# Side-chain changes in an antibody Fv against Hha

The target was the hemolysin expression modulator Hha, from Pseudomonadota.

Target sequence: MAGQSKSTKELQYHYLMKFRRCSSEETLEKIFDRLKHKLSGQELEAMMNASDHRRAELRHKCLWDKVPASAWKNI

Starting Fv, numbered sequentially along each chain: VH: EVQLVQSGAEVKKPGASVKVSCKASGYTITNHHTHWVRQAPGQGLEWIGYIFLFLGNTTYRRKFQGRVTMTADTSTSTVYMELSSLRSEDTAVYYCARWDELKDSLDYWGQGTLVTVSS VL: DVQVTQSPSSLSASVGDRVTITCRSSQSLDLYKGDNDLSWYLHKPGKAPQLLIYEISNRDSGVPDRFSGSGSGTDFTLTISSLQPEDFATYYCQQPRGQTMTFGQGTKVEIK

All structures and binding effects here were predicted by computation, and none was measured.

## CDR-L1 and the heavy-chain H1 and H2 loops

Light-chain G34I was predicted to be detrimental to binding, so the starting design remained the incumbent. The glycine, in CDR-L1, had hydrogen-bonded through its backbone to target Y15. The mutant could not be placed reliably on Hha, so the cause is an inference: a branched side chain may have crowded the site or disfavored a backbone shape open to glycine.

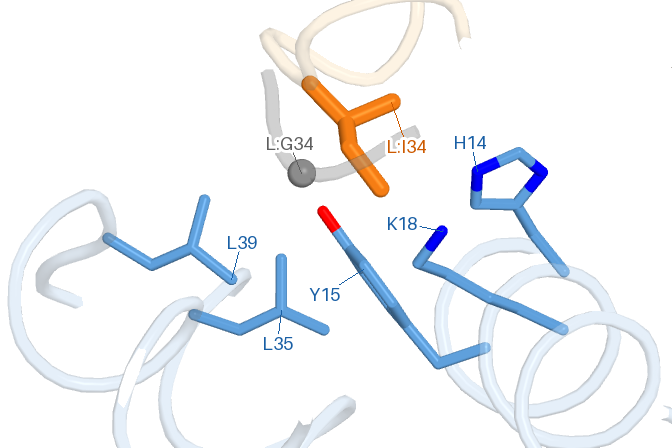
Light-chain G34I near target Y15, K18 and L39, with the old side chain gray, the new one orange and target residues blue. Each close-up shows one of several predicted models, with close polar atoms joined by dashes; the text follows the consensus of the predictions, so the two can differ.

Heavy-chain H33W + light-chain R97W lowered predicted affinity and was dropped. The CDR-H1 histidine had rested against target R21, which the CDR-L3 arginine only grazed. Two tryptophans may have been too bulky there, but the model gave no trustworthy arrangement, and neither change was tested alone.

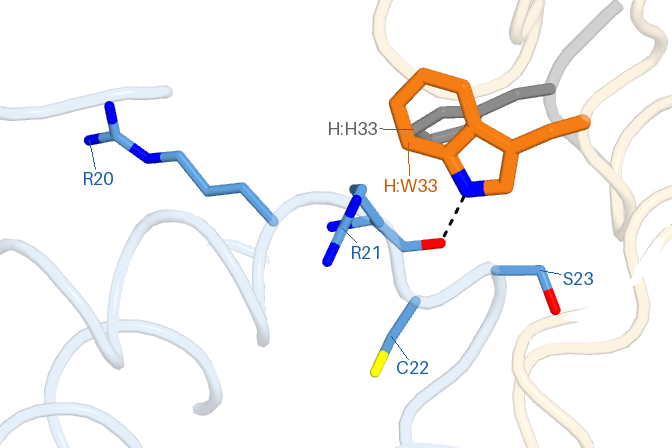
Heavy-chain H33W beside target R20, R21, C22 and S23.

Under heavy-chain L55I, modelled affinity moved upward, and this mutant became the incumbent. The CDR-H2 leucine had lain against target K61 and L63. Isoleucine kept both and added C62, suggesting that branching nearer the backbone fitted this target loop better. The gain came although heavy-chain W99 lost its hydrogen bond to the backbone of target R21.

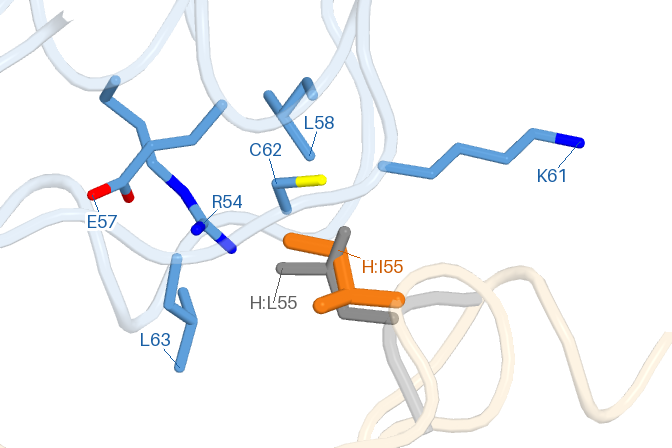
Heavy-chain L55I with target K61, C62 and L63.

Heavy-chain N57Y + light-chain D35L was expected to impair binding severely and was rejected. The CDR-H2 asparagine had touched target L63. The CDR-L1 aspartate had hydrogen-bonded to target H14 and formed salt bridges with K18 and R21. Leucine can do neither, which could explain the loss, but no dependable complex emerged and the tyrosine may have contributed.

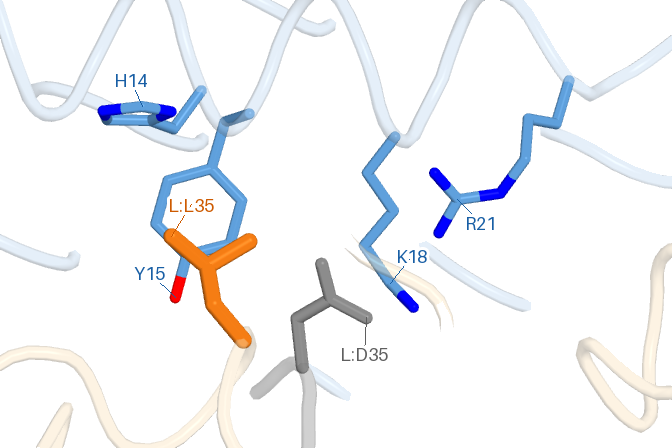
Light-chain D35L among target H14, K18 and R21.

According to the structural model, heavy-chain N31V + light-chain Y32T decreased binding, and the incumbent stayed. Valine preserved the CDR-H1 backbone hydrogen bond to target S23. In CDR-L1, the tyrosine had covered target L11 and H14, whereas threonine met Y15, and light-chain L31 settled against target K6 and H14. Losing the ring's cover of that helix was a plausible cause, though the changes were not separated.

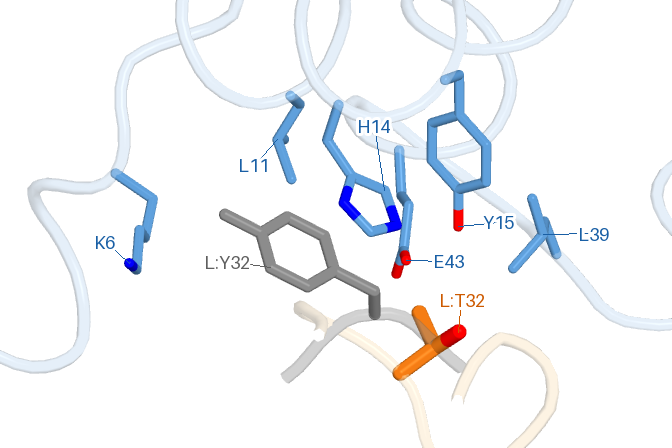
Light-chain Y32T with target L11, H14 and Y15.

Heavy-chain F54L was predicted to be roughly neutral and was not kept. The CDR-H2 phenylalanine had contacted target L58 and K61, while leucine reached only K61. Apparently neither the ring nor its contact with target L58 was essential.

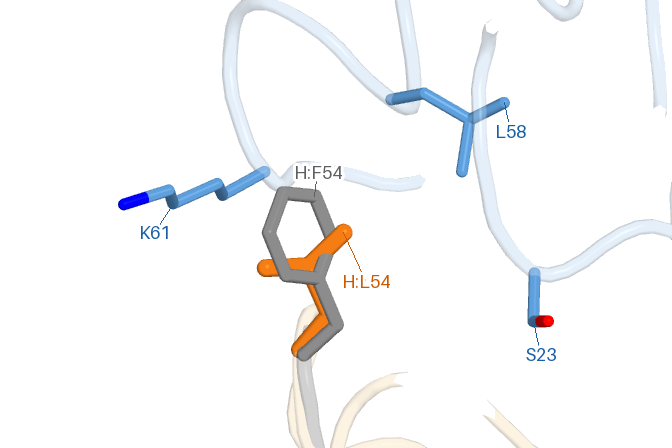
Heavy-chain F54L next to target L58 and K61.

## CDR-H3 and the surface around target R21 and S23

Heavy-chain E101D raised predicted affinity greatly and was carried forward. Like the glutamate, this CDR-H3 aspartate nestled against target C22, S23 and T27, hydrogen-bonding to the S23 backbone and to the S23 and T27 side chains. Elsewhere, heavy-chain I55 gained contact with target E57. Such similar contacts hardly explain so large an effect. Perhaps the shorter, less flexible side chain held its carboxylate in place with less strain.

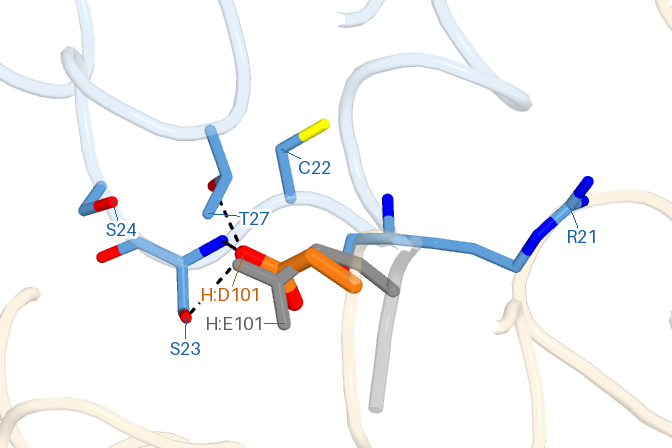
Heavy-chain E101D with target C22, S23 and T27.

With heavy-chain D107L + light-chain D37E, computed affinity rose, and both changes entered the incumbent. Heavy-chain position 107, in CDR-H3, made no lasting target contact before or after. In CDR-L1, the aspartate had made none either, but the longer glutamate formed salt bridges with target K18 and R21.

Meanwhile, light-chain D35 gave up its bridge to target R21, and heavy-chain H33 traded packing against that arginine for a hydrogen bond to the backbone of target R20. The glutamate's reach was the more visible explanation, but the result belongs to the pair.

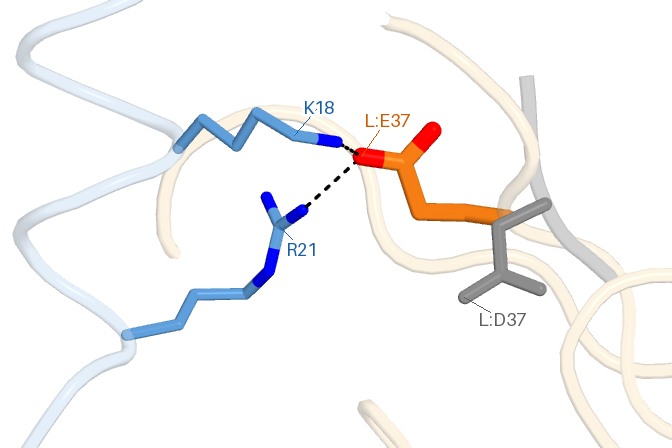
Light-chain D37E with target K18 and R21.

Heavy-chain F52Q probably impaired binding, going by the prediction, and was discarded. The CDR-H2 ring had sat against target S23 and L58, while glutamine merely brushed C22 and R54. Heavy-chain H33 and W99 reverted to their earlier contacts with target R21, and the H33 bond to target R20 disappeared. A flexible polar side chain seemed a poor substitute for a broad hydrophobic face.

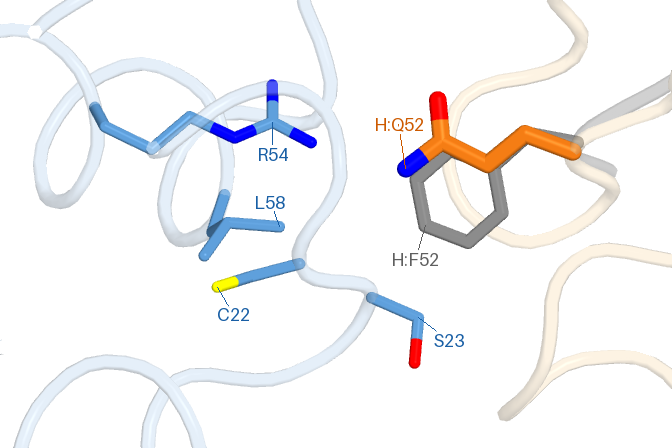
Heavy-chain F52Q among target C22, S23, R54 and L58.

In the model, heavy-chain N31M left binding essentially unaffected, so asparagine stayed. In this incumbent it made only glancing contact with target S23, and the mutant formed a backbone hydrogen bond there. That bond did not use the methionine side chain, which may be why the added length brought nothing evident.

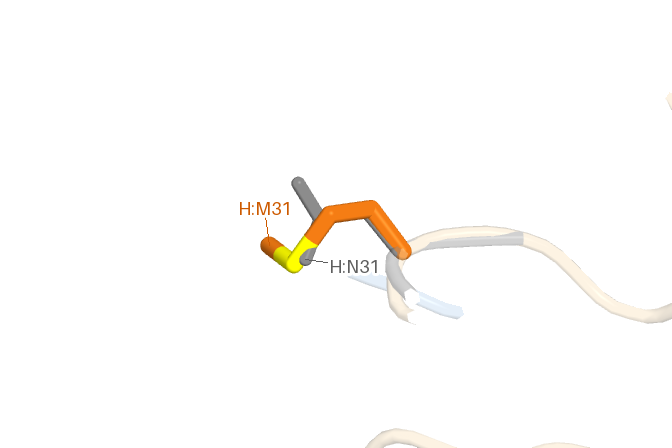
Heavy-chain N31M, with no target residue close enough to be drawn.

## The light-chain loops around target K18

Light-chain G34W + P96W was predicted to be strongly detrimental and was rejected. In CDR-L1, tryptophan touched target L39 but lost the glycine's backbone hydrogen bonds to Y15 and K18. In CDR-L3, tryptophan kept the proline's packing against target R21 and added a backbone hydrogen bond to it.

Nearby, light-chain E37 lost its bridge to target K18, light-chain G98 its bond to target R21, and light-chain Q99 its contact with target R20. The added bulk seemingly disturbed the surrounding network. That agreed with light-chain G34I, although blame here could not be divided.

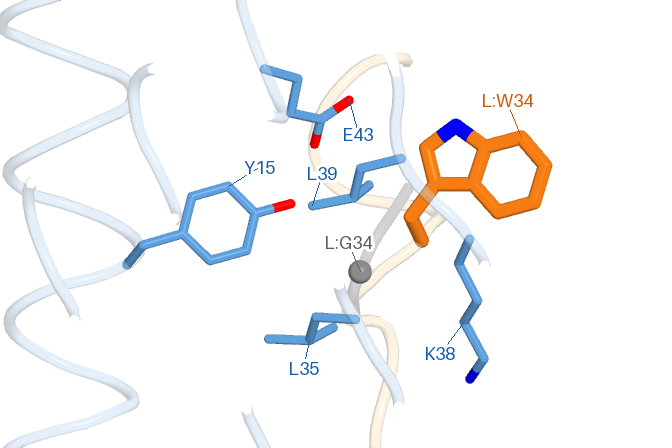
Light-chain G34W near target Y15, L35 and L39.

Light-chain D35T kept predicted affinity about the same and was not adopted. Threonine retained the hydrogen bond to target H14 and leaned against H14 and K18 in place of the K18 salt bridge. Target K18 also lost its links to light-chain G34 and E37 but paired with heavy-chain D104. With other acids nearby, a small polar residue appeared sufficient.

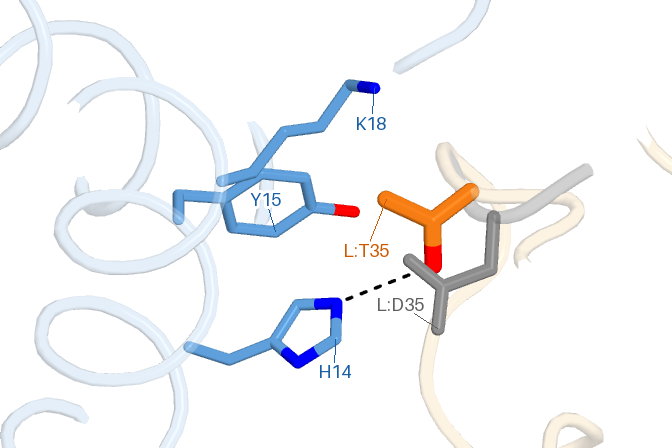
Light-chain D35T with target H14, Y15 and K18.

Under light-chain N36E, modelled affinity hardly moved, and the incumbent stood. The CDR-L1 asparagine had only skimmed target K18 and K38, whereas glutamate formed a salt bridge with K38. However, light-chain G34 lost its backbone bonds to target Y15 and K18, and the light-chain K33 backbone switched from target E43 to Y15. Gains and losses may have cancelled.

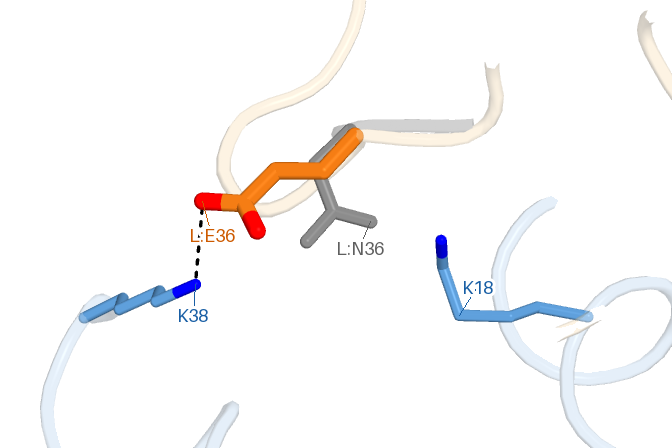
Light-chain N36E with target K18 and K38.

## The heavy-chain H2 and H3 loops

Heavy-chain F54W was expected to make little difference to binding and was left out. Tryptophan kept the contacts with target L58 and K61 and hydrogen-bonded to the L58 backbone, while heavy-chain W99 regained its bond to the backbone of target R21. Leucine, phenylalanine and tryptophan thus all served similarly. A new hydrogen bond may add little when it only replaces one to water.

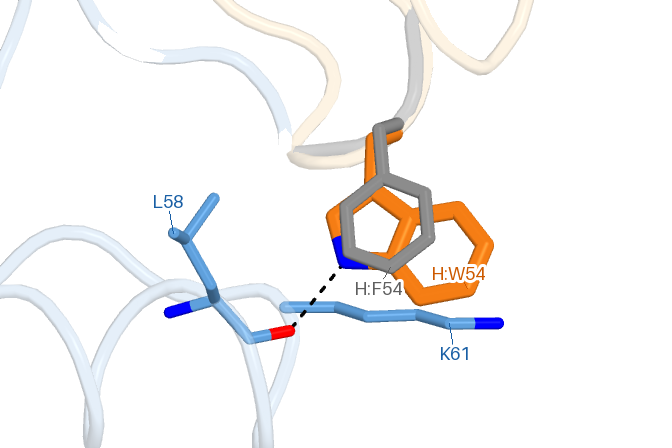
Heavy-chain F54W beside target L58 and K61.

According to the structural model, heavy-chain D101G + L102R sharply decreased binding, and it was dropped. The aspartate had supplied the hydrogen bonds to target S23 and T27. The leucine had fitted against target T27, K30 and I31, with its backbone bonded to R34. The mutant's placement was too uncertain to read. Removing the carboxylate and putting a positive charge near target K30 and R34 could each have hurt.

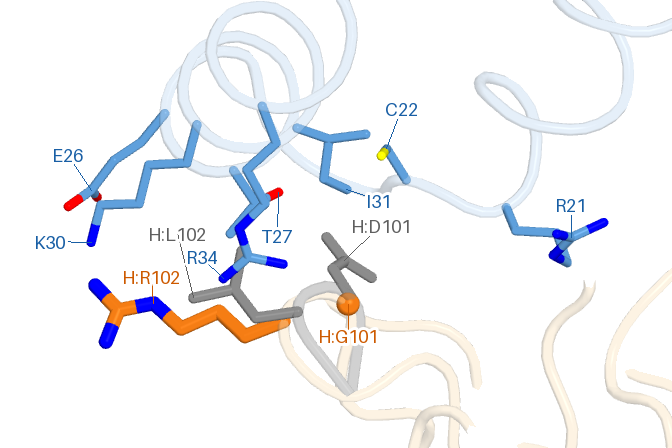
Heavy-chain D101G + L102R laid onto the earlier design's pose, near target T27, K30, I31 and R34.

## Light-chain contacts with target R34, K6 and E43

Light-chain E55Q was predicted to be about neutral and was not retained. The CDR-L2 glutamate had formed a salt bridge with target R34, which glutamine scarcely reached. At target R21, heavy-chain D104 lost its bridge while heavy-chain W99 gained a bond to the backbone. The pairing with target R34 seemed dispensable, as salt bridges exposed to water often are.

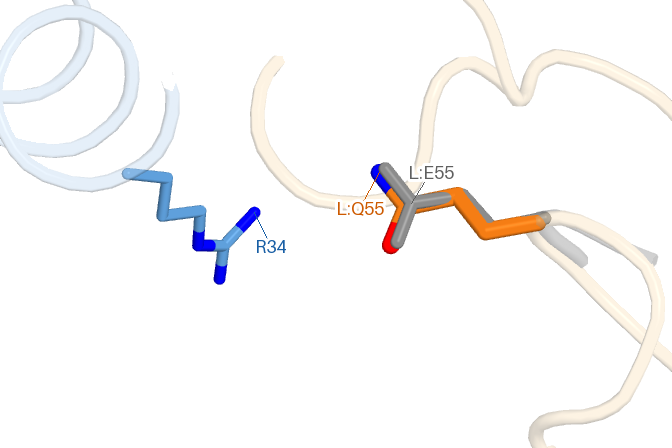
Light-chain E55Q with target R34.

Light-chain L31F + K33N left computed affinity much as it was, and the incumbent stayed. Both CDR-L1 positions kept their backbone hydrogen bonds, to target K6 and E43 respectively. Asparagine added a side-chain hydrogen bond and packing with target E43. The preserved backbone contacts may have mattered more than side-chain identity, though opposing effects could not be excluded.

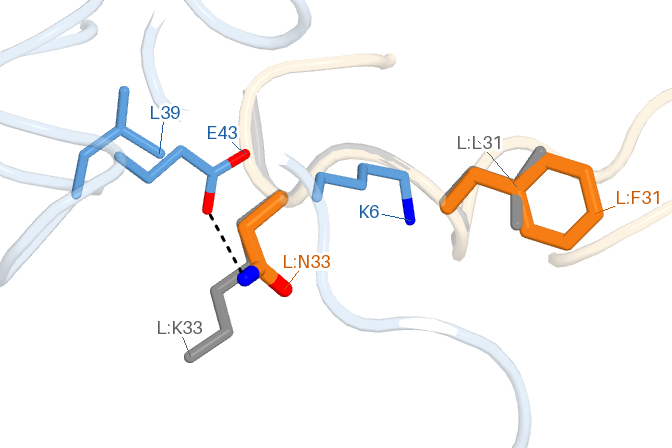
Light-chain L31F + K33N near target K6, L39 and E43.

## The whole interface

The best design carried heavy-chain L55I + E101D + D107L and light-chain D37E. It had a confidently modelled interface and was predicted to bind far better than the start.

Final sequence: VH: EVQLVQSGAEVKKPGASVKVSCKASGYTITNHHTHWVRQAPGQGLEWIGYIFLFIGNTTYRRKFQGRVTMTADTSTSTVYMELSSLRSEDTAVYYCARWDDLKDSLLYWGQGTLVTVSS VL: DVQVTQSPSSLSASVGDRVTITCRSSQSLDLYKGDNELSWYLHKPGKAPQLLIYEISNRDSGVPDRFSGSGSGTDFTLTISSLQPEDFATYYCQQPRGQTMTFGQGTKVEIK

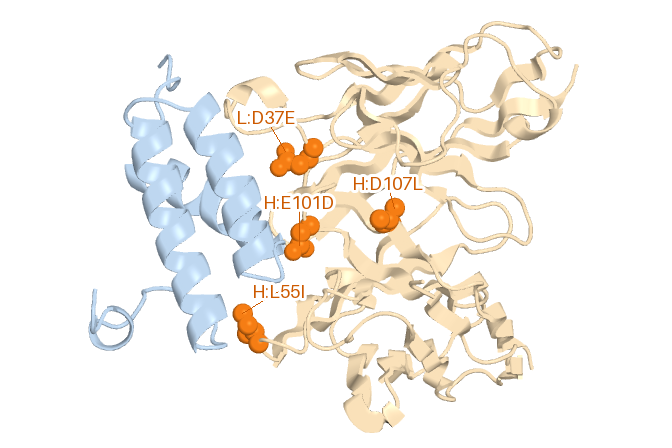
The final complex, with Hha pale blue, the Fv pale orange and side chains that differ from the start as orange spheres.

On the heavy chain, the predictions favored a short acid at 101 to hydrogen-bond with target S23 and T27, with the neighboring leucine retained against target T27, K30 and I31. In CDR-H2 they favored hydrophobic packing: phenylalanine at 52 against target S23 and L58, and isoleucine at 55 along target K61 to L63. Heavy-chain 54 accepted each hydrophobic residue tried.

On the light chain, they favored glycine at 34. With less certainty, because the evidence came from paired changes, they also favored tyrosine at 32 over target L11 and H14, and glutamate at 37 reaching target K18 and R21. Light-chain 35 could be aspartate or threonine once that glutamate was present.

The predictions argued against bulk at light-chain 34 and glutamine at heavy-chain 52. Paired changes also cautioned against tryptophans crowding target R21, leucine at light-chain 35, and stripping the acid from heavy-chain 101 while adding arginine beside it. Extra polar bonds to target K38, E43 or the L58 backbone brought no clear predicted gain, so a new contact is best weighed together with whatever it displaces.